# Editing a minibinder against a DUF3301 domain-containing protein from Aeromonadales

Target sequence: MTELLGLLALALLGAGLWQLRRQSEFANRWLVHYCRRQQLQLLSVYRYRFCRRQGRWLAHFRFEFSHDGLQHNEGDLWLSGLRVVEVSVPVLREPPSPML

Starting binder: DSEEEKQRGIFIIMAAIPTLELAREYLERNGIKDEELIREIEELLRRLYRELDRYDEEGDGMERVLSLIGEVAEIVIKILANQ

The predicted pose of the binder on its target:
């Protein structure tokens, strides 16, 4: 009776949680490629929170990376399902620029 | 603290949304229109997002979310029984 509907609801939640795990794996793969293209060393990726951004709900991931092997920096990645909406990295430390 | 519990509740609600999106994609992929069923799925998606906004602002309402998850289960059963 209601127990059968409860079990089915749990199975559907389990399927949903599995999809969220796929999203985390997608985020990790995407960031590996992103960091490779930017000549950064990706150190870690994790789901930080879900947030409402620009009128929609997004999954907010944070990642740690190294630009020069000495400094650890943190960036942000926002996903909608399996699509990247935005990636943000802090301003990287510049090499000494020609100035004055 | 209560922020951690709130994020856990948001996580549960966010888990239900992909299930409905999969159901809608299944109907679209098969090309058979059941306009009434597609409308029901879209309405449930709208209600889930509305409850997500309310849960984020008020920090309660998990029983309403669980009721919506039950409605999702009913929709999936209808899909499987029909085709």
């Amino acid at each position: 009776m209601t127990e059968l509907l409860g079990l089915l609801a749990l199975a559907l939640l389990g399927a949903g949680l599995w999809q969220l795990r796929r999203q985390s794996e997608f985020a990790n793969r995407w960031l590996v490629h992103y960091c490779r293209r930017q000549q950064l060393q990706l150190l870690s990726v994790y789901r930080y929170r879900f947030c409402r951004r620009q009128g929609r709900w997004l999954a907010h991931f944070r990642f740690e990376f190294s630009h020069d092997g000495l400094q650890h920096n943190e960036g942000d990645l926002w996903l909608s399902g399996l699509r990247v909406v935005e990636v943000s990295v802090p301003v990287l430390r510049e090499p000494p620029s020609p100035m004055l | 603290d209560s922020e951690e519990e709130k994020q856990r509740g948001i996580f549960i609600i966010m888990a239900a949304i992909p299930t409905l999106e999969l159901a809608r994609e299944y109907l679209e992929r098969n090309g058979i229109k059941d306009e009434e069923l597609i409308r029901e799925i879209e309405e449930l998606l709208r209600r889930l997002y509305r409850e997500l906004d309310r849960y984020d602002e008020e920090g309660d309402g998990m029983e309403r979310v669980l009721s919506l998850i039950g409605e999702v289960a009913e929709i999936v059963i209808k899909i499987l029984a029909n085709q």

All structures and binding changes here are computed predictions, unconfirmed by measurement.

## Candidate 1

Problem: The template, meaning the best design so far, is initially the starting binder. How does it fare with A16H/L52Y/D53N?

Solution: The candidate ranks worse, with no reliable pose. In the template, binder A16 has no lasting target contact, L52 rests on target W57, and D53 both hydrogen-bonds to W57 and forms a salt bridge with target R52. Asparagine lacks the charge for that bridge and tyrosine may crowd W57, but neither edit is isolated.

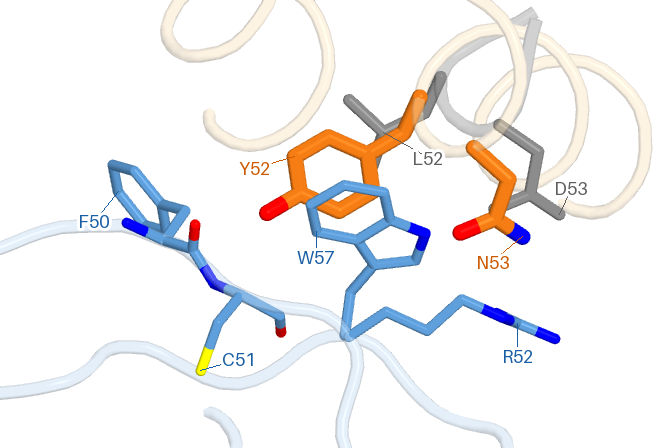
L52Y/D53N laid onto the template's pose near target R52 and W57, with old side chains gray, new ones orange and target residues blue. These views use one predicted model apiece and draw its polar contacts as dashes; the discussion ignores those that don't recur across predictions.

## Candidate 2

Problem: What does M14I/L22A do in binder helix 1?

Solution: The pair is computed to be unfavorable, and placement becomes uncertain. Binder M14 lay against target F50, and L22 against target Q19. Branched isoleucine may fit less readily than flexible methionine, while alanine has little reach.

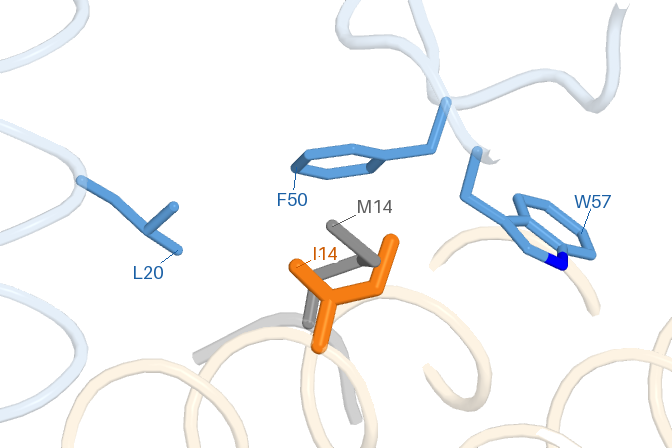
M14I beside target L20, F50 and W57.

## Candidate 3

Problem: How does Q7W/L52Y/V76I, one edit per helix, compare?

Solution: This candidate is less likely to bind, by the model, which finds no dependable arrangement. Binder Q7 met target R49 and hydrogen-bonded to the backbone of target F50, a geometry tryptophan probably cannot copy. Tyrosine again replaces L52 beside target W57, while binder V76 only grazed target L12.

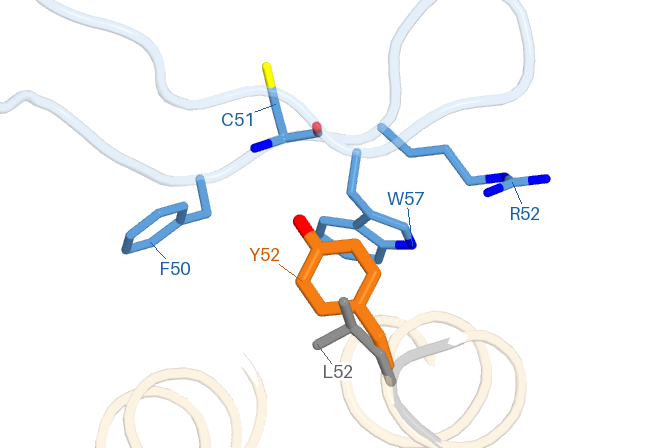
L52Y laid onto the template's pose near target F50, R52 and W57.

## Candidate 4

Problem: What follows from T19A/L27M in helix 1 and I77L in helix 3?

Solution: The modelled interface improves, and this becomes the template. Binder T19 packed against target L12, which alanine just brushes. Binder L77 keeps isoleucine's contact with target L8, and position 27 has no stable contact either way. The contacts don't explain the gain, though alanine and leucine generally suit helices better than the residues they replace.

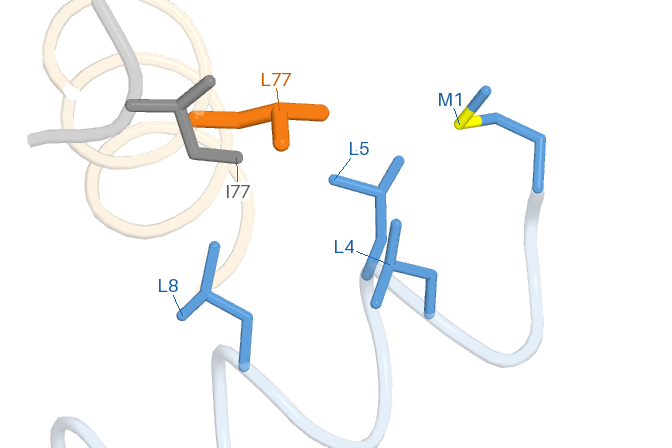
I77L among target M1, L4, L5 and L8.

## Candidate 5

Problem: Does P18I/D56G/A73I help or hurt?

Solution: A weaker binder is expected. Binder I18 extends proline's contact with target Q19 to G16 and L20, and I73 meets target L8 and A9 as alanine did. Binder G56 nearly loses aspartate's contact with target W57. That loss, or extra bulk against the target helix, could be responsible.

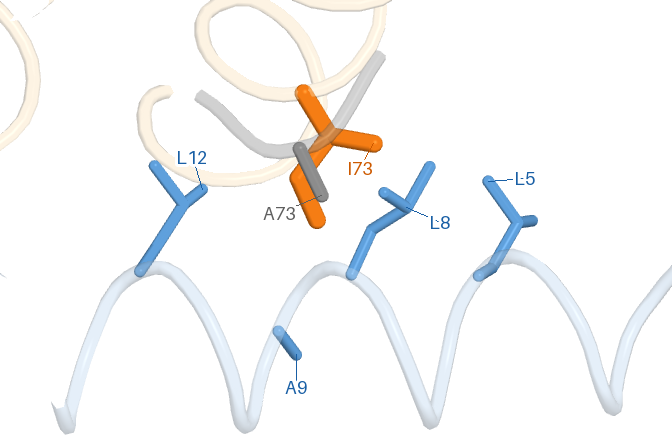
A73I facing target L5, L8, A9 and L12.

## Candidate 6

Problem: Where does I12V/M14F/D56Y rank?

Solution: It ranks far worse and has no trustworthy pose. Binder I12 only skimmed target L13, whereas M14 and D56 sat against target F50 and W57, respectively. New rings beside these aromatic strand residues may obstruct packing.

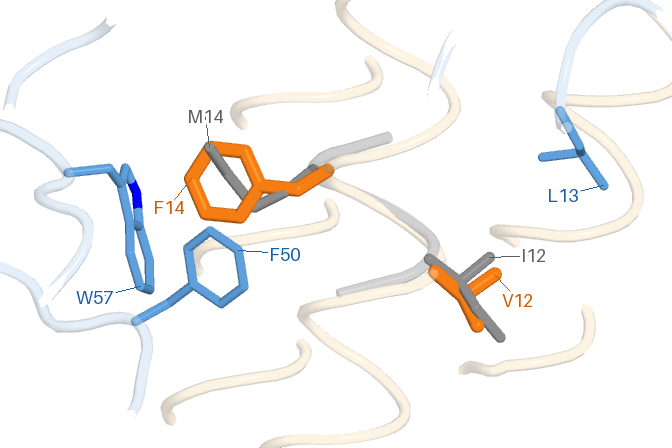
M14F/I12V near target L13, F50 and W57.

## Candidate 7

Problem: What happens with A19T/I77L reversed at position 77, that is, A19T/L77I, restoring both starting residues?

Solution: The modelled interface deteriorates, leaving the pose unresolved. Binder A19 lightly touched target L12, and L77 leaned on target L8. Since M27 remains, the earlier gain probably owes something to A19, L77 or both.

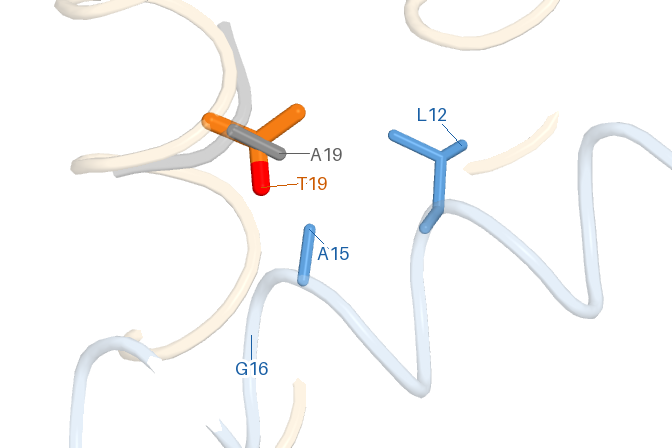
A19T beside target L12, A15 and G16.

## Candidate 8

Problem: What is the effect of Y49F/L52F in helix 2 with E74Y in helix 3?

Solution: The set is computed to be strongly unfavorable, with no settled placement. Binder Y49 grazed target W57, L52 packed against it, and E74 met target L5. Phenylalanine at 52 may crowd W57, though losing the hydroxyl at 49 or the charge at 74 could also matter.

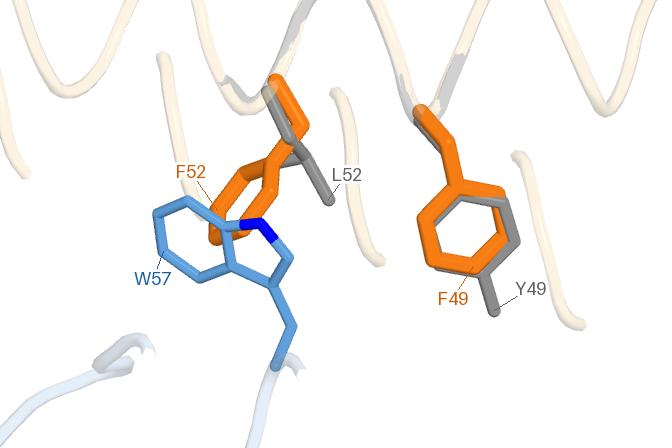
Y49F/L52F laid onto the template's pose beside target W57.

## Candidate 9

Problem: How does the template respond to I10W/F11I/I69V?

Solution: By the model, binding becomes much less likely, and no clear pose emerges. Binder I10 touched target F50 and W57, F11 spanned target L17, L20 and F50, and I69 met target L13. Enlarging the first while shrinking the others plausibly spoils a close hydrophobic fit.

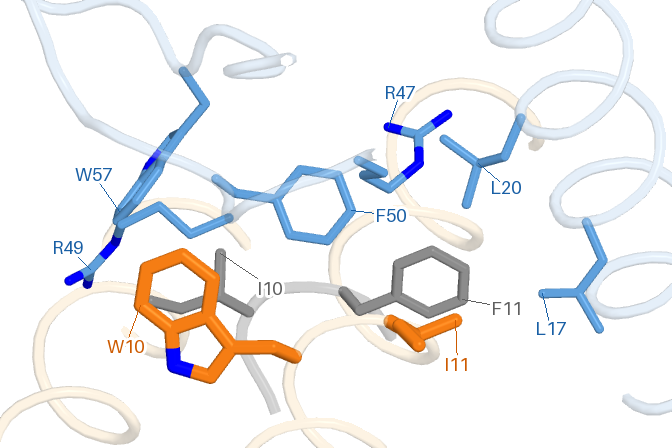
F11I/I10W near target L17, L20, F50 and W57.

## Candidate 10

Problem: What comes of A15Y/L52M?

Solution: The candidate is expected to be a much weaker binder, and its position is uncertain. Binder A15 sat against target G16, where the missing side chain lets helices approach closely, so tyrosine may force them apart. Methionine also replaces L52 against target W57, so the cause stays open.

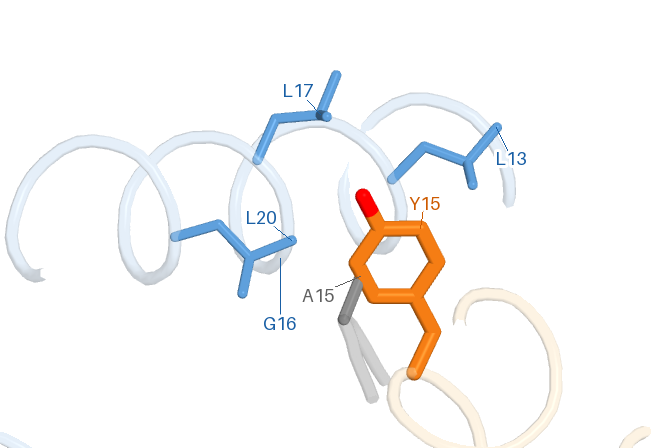
A15Y facing target L13, G16, L17 and L20.

## Candidate 11

Problem: How do two new leucines, Q7L/A73L, fare?

Solution: They rank far worse, yielding no credible complex. Leucine cannot make the side-chain hydrogen bond from binder Q7 to target F50's backbone. Binder A73 nestled against target L8 and A9, where there may be little spare room.

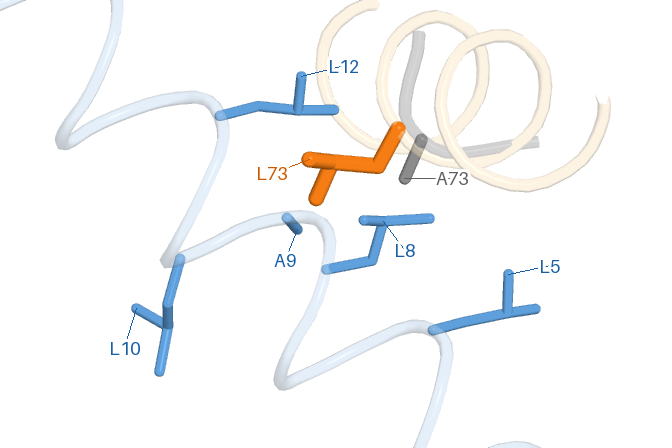
A73L laid onto the template's pose near target L8, A9 and L12.

## Candidate 12

Problem: What does D53S/V72I change?

Solution: The modelled interface deteriorates sharply, and the pose is unreliable. Short, neutral serine cannot reproduce binder D53's salt bridge to target R52 and may miss its hydrogen bond to target W57. Isoleucine also adds bulk where binder V72 met target L12.

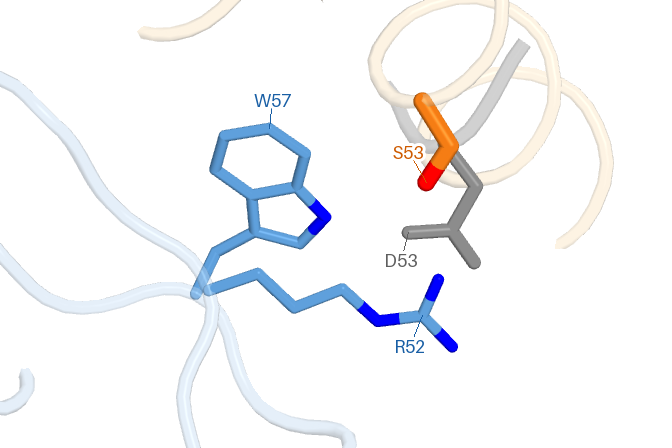
D53S beside target R52 and W57.

## Candidate 13

Problem: What does P18G do by itself in helix 1?

Solution: It is computed to be favorable and enters the template. Proline pressed on target Q19, while glycine only brushes G16 and Q19. Further along, binder L22 gains contact with target A15, and binder E25 forms a salt bridge with target R22. Removing proline's ring may let the helices settle together, which would also fit the poorer result with bulky isoleucine.

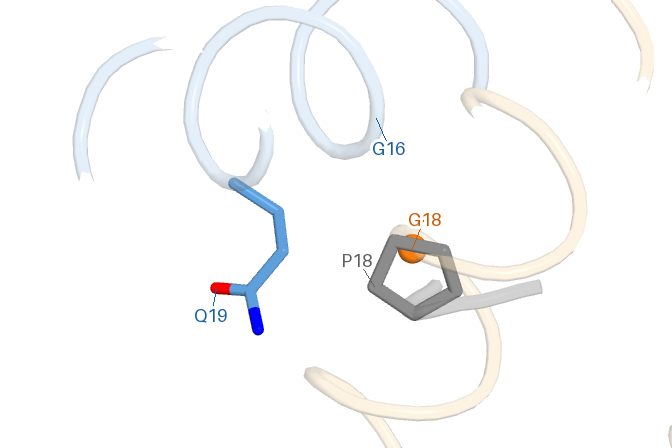
P18G opposite target G16 and Q19.

## Candidate 14

Problem: How does L22F/L52F compare?

Solution: A far weaker binder is expected, with no convincing pose. Binder L22 fitted among target A15, W18 and Q19, and binder L52 against target W57. Rigid rings may suit neither spot. With alanine also in a poorer candidate, position 22 may need an intermediate size.

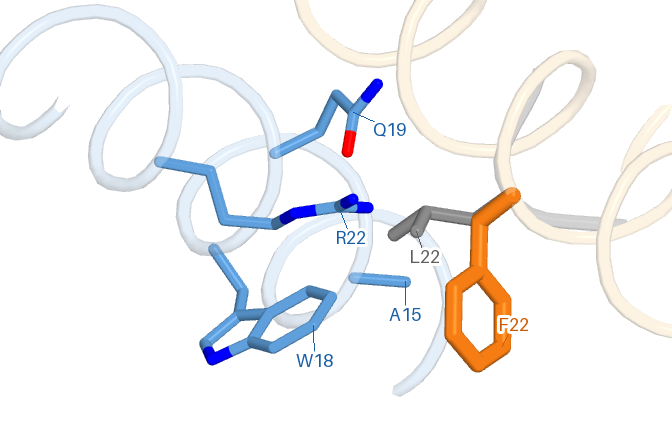
L22F laid onto the template's pose near target A15, W18, Q19 and R22.

## Candidate 15

Problem: What results from E28D in helix 1 with V72A in helix 3?

Solution: The candidate is more likely to bind, by the model, and both edits carry forward. Binder position 28 has no persistent target contact before or after. Alanine at 72 retains only a light touch on target L12, while binder I69 gains contact with target A9. Less bulk may let helix 3 sit closer, although V72A is not tested alone.

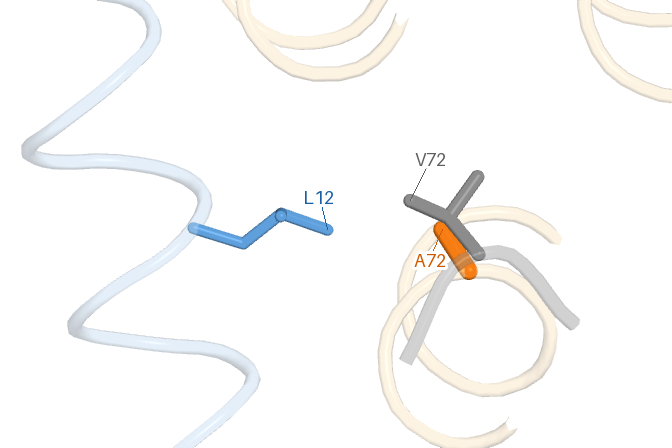
V72A beside target L12.

## Candidate 16

Problem: What about L48F/L52A in helix 2 with D60K in a loop?

Solution: It ranks better and becomes the template. Binder positions 48 and 60 have no consistent target contact in either form. Binder A52 still meets target W57, M14 now reaches W57 too, and D53 gains packing against target R52. Alanine may make room around W57, consistent with the poorer candidates carrying tyrosine, phenylalanine or methionine here, though no candidate isolates position 52.

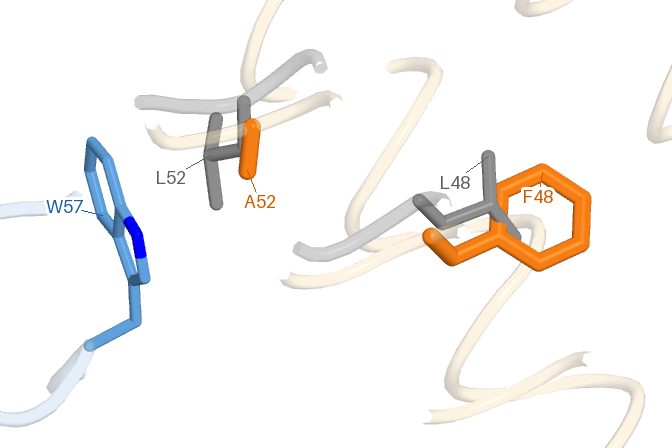
L52A/L48F with target W57.

## The resulting design

Candidate 16 is the overall best. It carries P18G/T19A/L27M/E28D/L48F/L52A/D60K/V72A/I77L, ranks far better than the start and has a confidently predicted interface.

Final binder: DSEEEKQRGIFIIMAAIGALELAREYMDRNGIKDEELIREIEELLRRFYREADRYDEEGKGMERVLSLIGEAAEIVLKILANQ

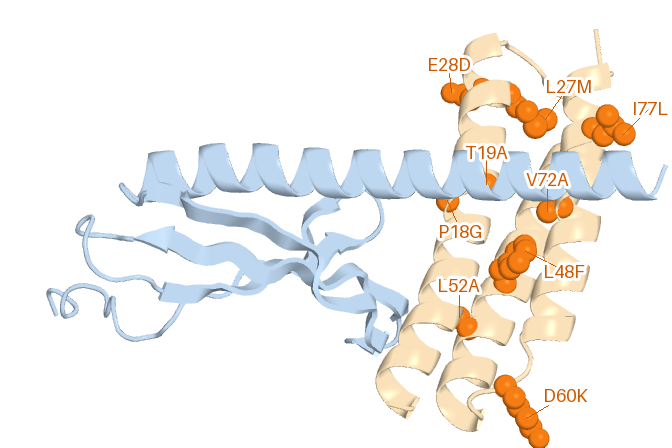
The whole final complex, with the target pale blue, the binder pale orange and side chains that differ from the start as orange spheres.

## What this target wants

On the target's strands, the predictions favor hydrophobic cover for F50 and W57 from binder I10, F11 and M14, with Y49, D56 and a small A52 also against W57. Polar partners complete this patch: binder Q7 for the backbone of target F50, acidic E3 for target R49, and acidic D53 for target R52 and W57.

Along the target's helix, they favor small binder residues at 15, 18, 19, 72 and 73. Larger nonpolar side chains flank these: binder F11 on target L17 and L20, L22 on target A15, W18 and Q19, I69 on target A9 and L13, and L77 on target L8. Binder E25 pairs with target R22.

The predictions argue against proline at binder position 18, bulk at the small positions, new aromatic rings against target F50 and W57, and replacing binder Q7 or D53. Only P18G is tested alone, so the other preferences are inferred from grouped edits and modelled contacts.